Editing a nanobody against a Gemmatimonadota DNA-binding protein

The surface covered by this nanobody was a patch of helices and loops, with a leucine and a tryptophan among polar and charged side chains. It belongs to a DNA-binding protein from Gemmatimonadota, and the sequence may be just one domain. All structures and binding outcomes here were computed, not measured.

Target: MTKTDATHPNADAFPLVGGQALRALAHAGIRSLSELSLWTEHDLSQLHGIGPKALRLLKESLANVGRHLRLPS

Starting nanobody: QVQLQESGGGLVEAGGSLRLSCLGSGLRGSSSPMGWFRQAPGKEREFVASIVWSDGSTNYADSVKGRFTISRDNAKNTVYLQMSSLKPEDTAVYYCAGIDPRRKLVWGQGTQVTVSS

Computed backbone of the complex, before any changes:
């Protein structure tokens, strides 16, 4: 099953986090990697379907483009 | 139902300042973050700044630190983005975004900011 969205740049695409995680992200309205910067790790972890592996992959993908989840102040 | 409404965009000279406002109707305040993203023509939408209603904690993209300030007015359900030392590279459509109490990402319609040299 192909999940590529041709209208989004590759740098903004999610890593391969699995179908459960992708459904959780979609249910929360999160459609691209850059949108995660509004989310803390804690809030993201509260989404059903987002487990430790998905979190690690998302954080790694953000770091690869010089970004991160929302930090505490 | 949550709705976000941006205002304050416009044309401004480089080095100038502009304040954007985002009215958040239907948001339930305490731990719900709100923030700003922007998208320049032909570019990806990027994070700019965020604030949490309850404690006022903020985050900024590195590209705007020291130049932009996000703030809130809980009584008016409004978040502000004060932009200073504006550069042509800041030209973009600015979007207000929030996470509602059911952990859903919601967006406003956007407001154009154009910085001329």

Numbering is sequential along each chain, with no antibody scheme. At the start, the binder's CDR3 lay against target His27, Ala28, Leu38 and Trp39, while its framework covered target Ser34, Glu35 and Ser37. Each step edited the best binder so far, called the reference.

Step 1. I99T and L105V changed CDR3, where Ile99 had packed against target Leu38 and Trp39, and Leu105 against target Gly29 and Glu35. With these edits, the predicted hold on the target loosened greatly. No reliable pose emerged. Both replacements are smaller and threonine is polar, so lost hydrophobic packing is a plausible cause.

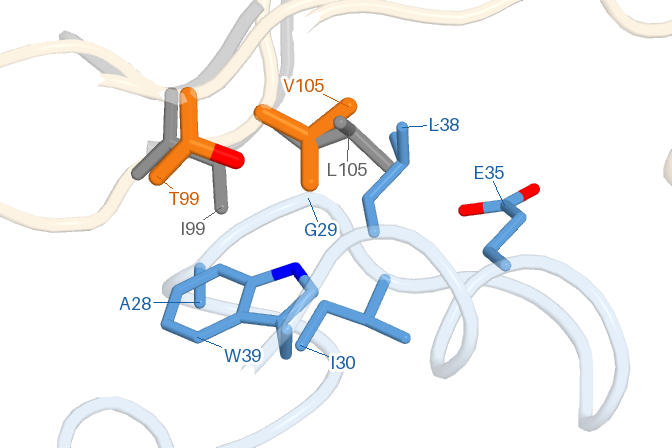
L105V and I99T near target Ala28, Glu35, Leu38 and Trp39, with old side chains gray, new ones orange and target residues blue. Throughout, dashed lines are the polar contacts of just the one model drawn; only those that persist from model to model count as bonds in the text.

Step 2. N59D and L105Y replaced a CDR2 asparagine that grazed target Arg70 and Leu71, and the leucine over target Gly29 and Glu35. Adding them was predicted to make binding about the same, so the reference stayed. Tyr105 reached further, to target Ile30, Leu38 and Trp39, and hydrogen-bonded to the Glu35 backbone, while Asp59 remained peripheral. The extra contacts brought no evident net benefit.

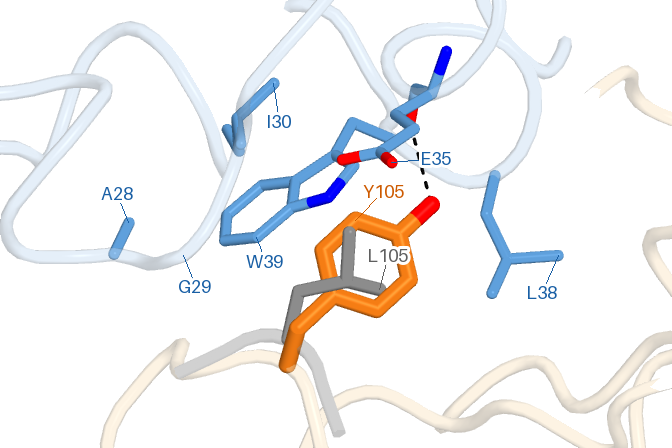
L105Y with target Gly29, Ile30, Glu35, Leu38 and Trp39.

Step 3. S50T and S57P altered CDR2 serines that brushed target Arg70, with Ser50 also near Leu38 and Ser57 near Ser73. Introduced into the reference, they produced a loss in predicted binding. The pose was uncertain, leaving no contacts to interpret, though proline or a branched threonine may have strained the local fold.

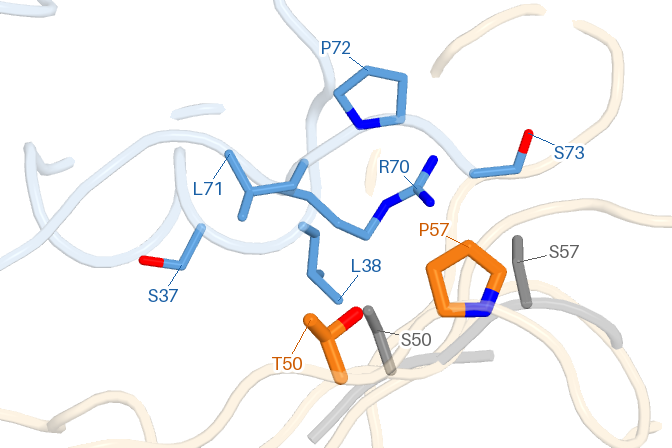
S50T and S57P near target Leu38, Arg70 and Ser73.

Step 4. S50G and I99L changed the serine beside target Leu38 and Arg70, and the isoleucine on target Leu38 and Trp39. Relative to the reference, modelled binding deteriorated sharply. Again no pose was dependable. Leucine is as hydrophobic as isoleucine, so shape may matter at 99, but glycine could also have loosened CDR2.

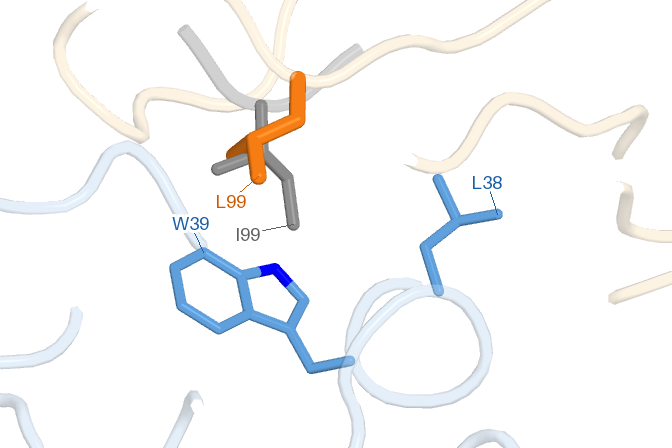
I99L with target Leu38 and Trp39.

Step 5. S31D and M34V were in CDR1, where Ser31 had no stable contact and Met34 only skimmed target Leu38. With this pair, the predicted hold tightened, and the variant became the reference. Asp31 just reached target Arg70, and Val34 still skimmed Leu38. Charge attraction may have helped, but such faint contacts explain little.

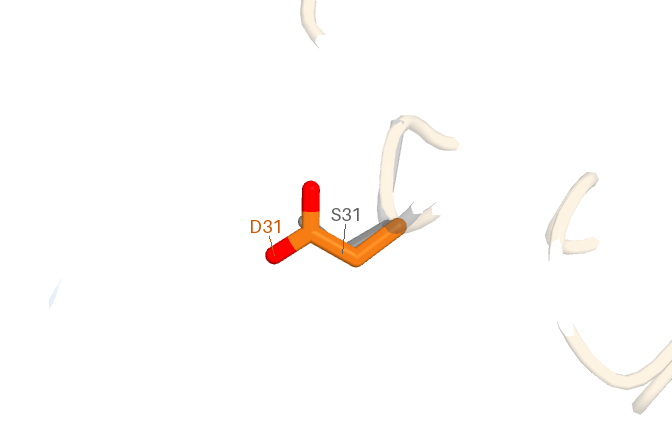
S31D, with the old binder laid onto the new pose and no target residue near enough to draw.

Step 6. K104M and L105Y replaced a CDR3 lysine hydrogen-bonded to target His27, and the leucine on target Gly29 and Glu35. Adding them was expected to make binding weaker. Met104 lay against His27 without a hydrogen bond, while Tyr105 spread out as in step 2. Since tyrosine had appeared in a neutral pair there, the lost bond is the likelier cause.

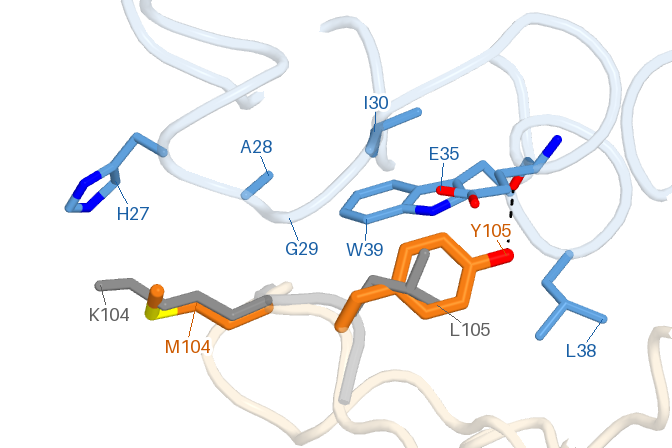
L105Y and K104M with target His27, Ala28, Glu35, Leu38 and Trp39.

Step 7. S57H and K104R changed a serine that by now had no lasting contact, and the lysine bonded to target His27. In the reference, they produced a gain in predicted binding and were kept. Arg104 retained hydrogen bonding to His27, and His57 grazed target Leu71. Arginine's several donor groups may suit this site, although neither edit was tested alone.

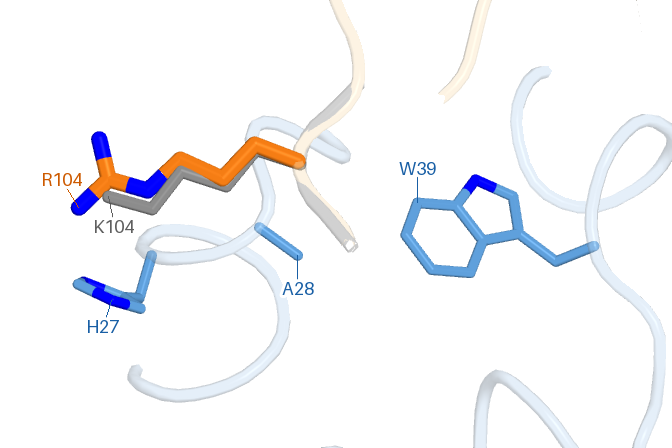
K104R with target His27, Ala28 and Trp39.

Step 8. V52T and N59D were in CDR2, where Val52 rested on target Arg70 and Asn59 lightly touched His68 and Arg70. Computed binding improved, giving a new reference. Thr52 hydrogen-bonded to Arg70, and Asp59 formed a salt bridge with target Arg67, which also engaged binder Phe47 and Tyr60. A hydroxyl and a carboxylate probably suited this arginine-rich loop. N59D had made no such bridge in step 2, so its role seems to depend on its surroundings.

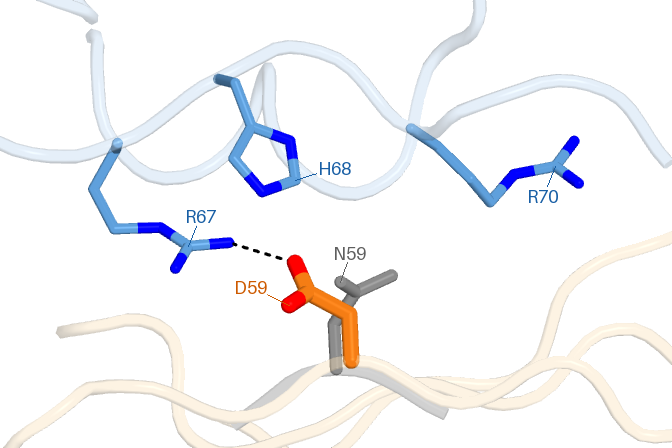
N59D with target Arg67, His68 and Arg70.

Step 9. T52K and D55W replaced CDR2 residues hydrogen-bonded to target Arg70 and Ser73, respectively. With them, the modelled hold loosened greatly. Lys52 and Trp55 still touched the loop but made neither bond, and binder Arg104 lost its bond to target His27. Adding a positive charge and removing a negative one near Arg70 was probably unfavorable.

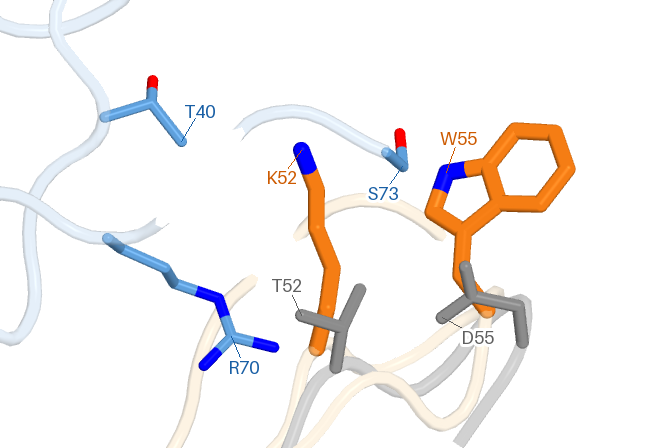
T52K and D55W near target Thr40, Arg70 and Ser73.

Step 10. S30P in CDR1 and D100S in CDR3 changed residues with no consistent target contact. Adding them was predicted to make little difference to binding, and they were not kept. The new residues also stayed clear of the target, which probably explains the tolerance.

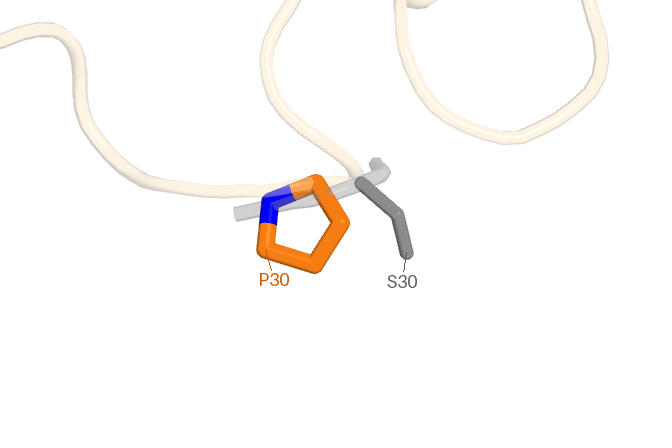
S30P, with no target residue close enough to draw.

Step 11. V34T and G35R altered CDR1 residues that only brushed target Leu38. Introduced into the reference, they produced a large loss in predicted binding. No trustworthy pose was found. Arginine may not fit where glycine sat beside Leu38, and threonine may have disturbed the binder's own packing.

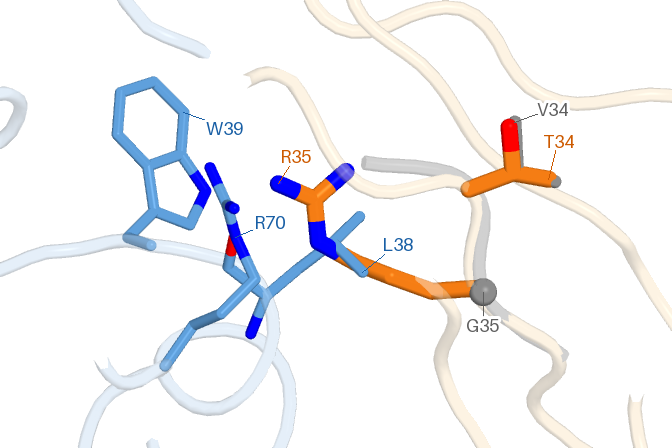
G35R and V34T, with the variant laid onto the earlier pose, near target Leu38, Trp39 and Arg70.

Step 12. S54G and G98M replaced a CDR2 serine at the edge of target Ser73 and a CDR3 glycine at the edge of Leu38. Against the reference, modelled binding deteriorated steeply. Gly54 lost contact, Met98 gained no real packing, and binder Tyr60 lost its backbone bond to target Arg67. Extra bulk at 98 may have shifted the binder, though the contacts leave the cause unclear.

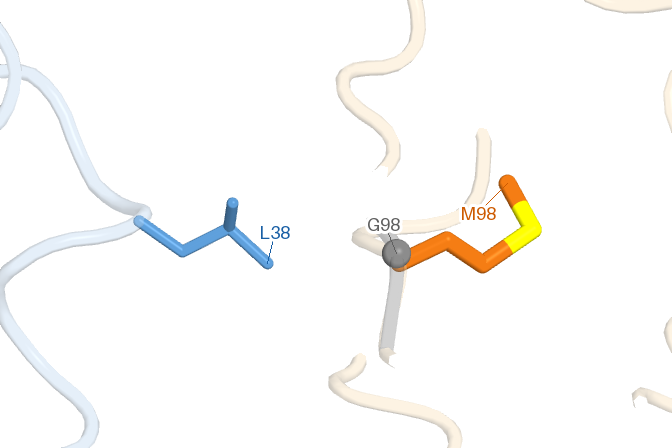
G98M beside target Leu38.

Step 13. I99L and R104I changed the isoleucine on target Leu38 and Trp39, and the arginine bonded to the side chain and backbone of target His27. With these edits, the predicted hold became much looser. Leu99 kept Trp39 but lost Leu38, and Ile104 lay on target Ala28 with no bond to His27. Either loss could have unsettled CDR3.

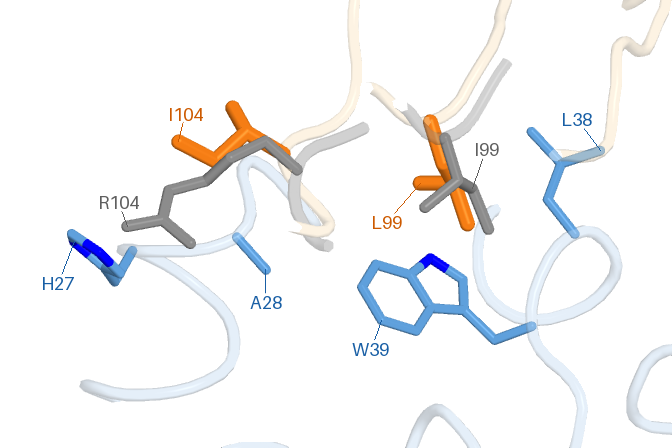
R104I and I99L with target His27, Ala28, Leu38 and Trp39.

Step 14. D31G and R104D replaced an aspartate that skimmed target Arg70 and Ser73, and the arginine bonded to target His27. Adding them was expected to make binding far weaker. Gly31 made no lasting contact, and Asp104 only grazed His27 and Ala28. Aspartate is short and cannot donate a hydrogen bond to a backbone carbonyl, which likely contributed.

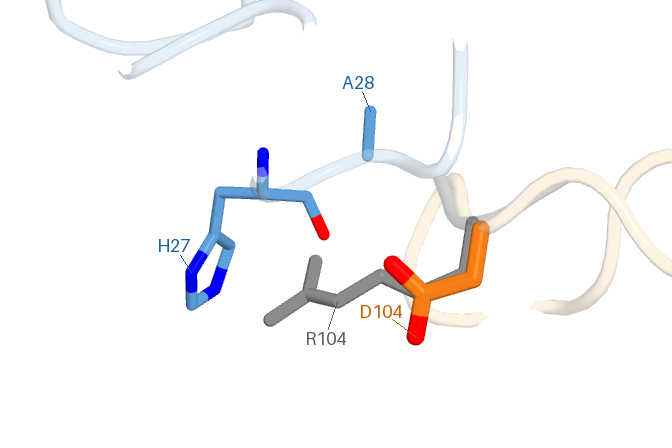
R104D with target His27 and Ala28.

Step 15. P33K and A97M changed a CDR1 proline packed against target Leu38 and Arg70, and a CDR3 alanine just touching Leu38. In the reference, they produced a heavy loss in computed binding. The pose could not be placed with confidence. Both long side chains may have crowded Leu38, and lysine would also have put a like charge near Arg70.

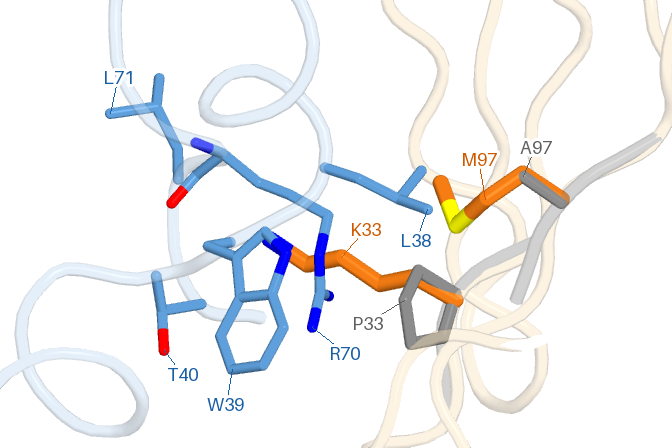
P33K and A97M, with the variant laid onto the earlier pose, near target Leu38, Trp39 and Arg70.

Step 16. D31Q and R104M again changed the aspartate near target Arg70 and the arginine on target His27. Relative to the reference, predicted binding deteriorated. Gln31 still brushed Arg70, and Met104 packed on His27 and Ala28 without hydrogen bonding. Binder Phe47, Asp59 and Tyr60 also lost their contacts with target Arg67. As in step 6, packing at 104 seemed an incomplete substitute for a polar bond.

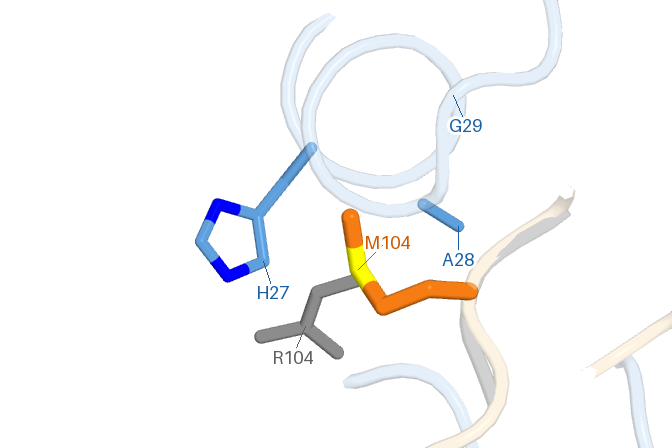
R104M with target His27, Ala28 and Gly29.

Step 17. D59W and R104I replaced the residues that bridged to target Arg67 and hydrogen-bonded to target His27. With them, the modelled hold loosened markedly. Trp59 lay on target Ser37, His68 and Arg70, but the Arg67 contacts disappeared, and Ile104 hardly reached His27. Hydrophobic contact apparently could not replace these polar anchors.

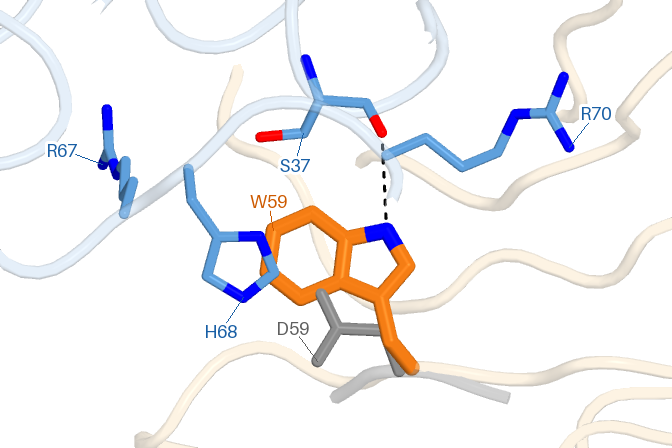
D59W with target Ser37, Arg67, His68 and Arg70.

Step 18. I99V and L105F changed the CDR3 residues packed on target Leu38 and Trp39, and on Gly29 and Glu35, respectively. Adding them was predicted to make binding much weaker. Val99 kept the same partners and Phe105 reached more, much as tyrosine had, while binder Tyr60 lost its bond to target Arg67. The contacts do not readily explain so large a drop.

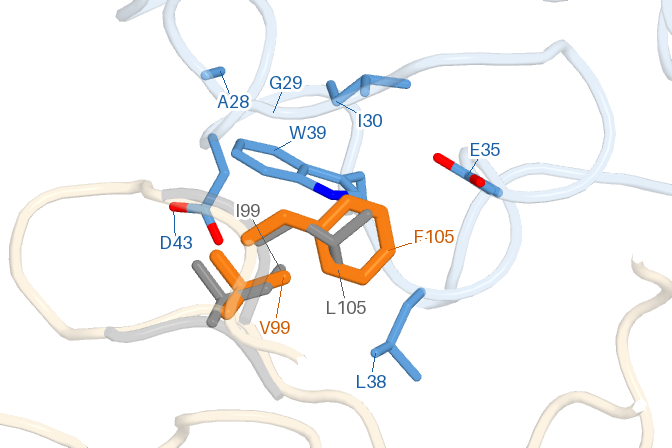
L105F and I99V with target Gly29, Ile30, Glu35, Leu38 and Trp39.

Step 19. R103G and L105A shortened CDR3 side chains. Arg103 had packed along target Trp39, Gln46 and Leu47 and formed a salt bridge with Asp43, while Leu105 covered target Gly29 and Glu35. Together the edits produced a large loss in predicted binding. Gly103 lost the bridge and nearly all its packing, and Ala105 lost Glu35 but kept the backbone bond to target Ala28. The side chains, then, probably supplied much of the grip.

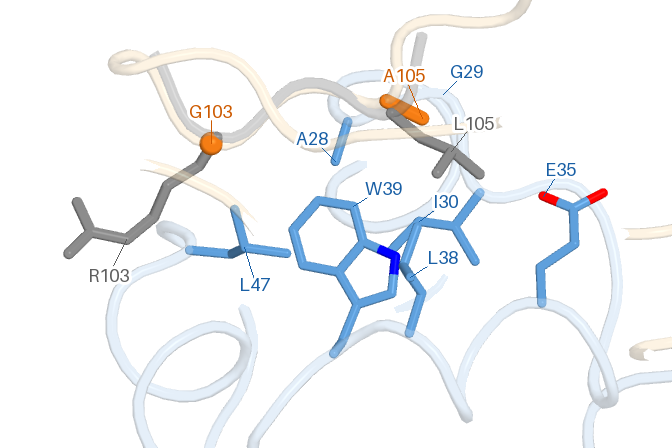
L105A and R103G with target Ala28, Glu35, Trp39 and Leu47.

The best design was the one from step 8, carrying S31D, M34V, V52T, S57H, N59D and K104R. Its predicted binding was far better than that of the starting nanobody, and its interface was modelled with moderate confidence.

Final nanobody: QVQLQESGGGLVEAGGSLRLSCLGSGLRGSDSPVGWFRQAPGKEREFVASITWSDGHTDYADSVKGRFTISRDNAKNTVYLQMSSLKPEDTAVYYCAGIDPRRRLVWGQGTQVTVSS

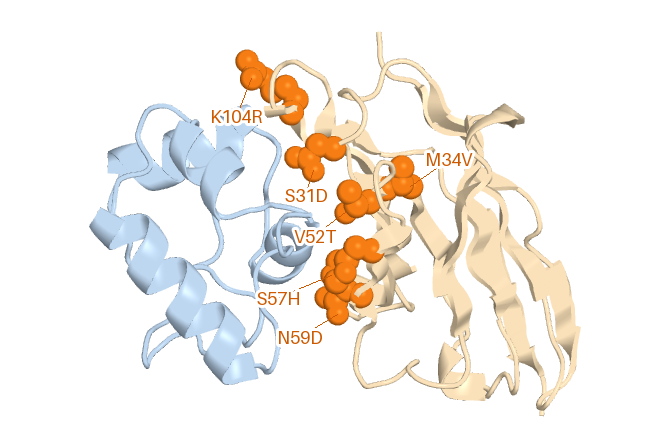
The final complex, with the target pale blue, the binder pale orange and side chains that differ from the start as orange spheres.

Because edits came in pairs, preferences at single positions remain inferences. At the hydrophobic center, the predictions favored binder Ile99 against target Leu38 and Trp39, with Pro33 also on Leu38 and small residues nearby at 35, 97 and 98. Leucine sufficed at binder position 105, where aromatic rings added contacts without a predicted gain. Framework Phe37, Arg45, Phe47 and Trp107 covered target Ser34, Glu35 and Ser37, but were never varied.

Around that center, the predictions favored matched polar groups: a long, positive hydrogen-bond donor at binder 104 for target His27, and Arg103 along target Trp39 and paired with Asp43, which binder Arg28 also bridged. The target loop holding Arg67, Arg70 and Ser73 was best met by small hydroxyl or acidic side chains, namely binder Thr52, Asp55 and Asp59. The predictions argued against replacing Ile99 even conservatively, crowding target Leu38, putting lysine near target Arg70, or trading the polar anchors for hydrophobic bulk.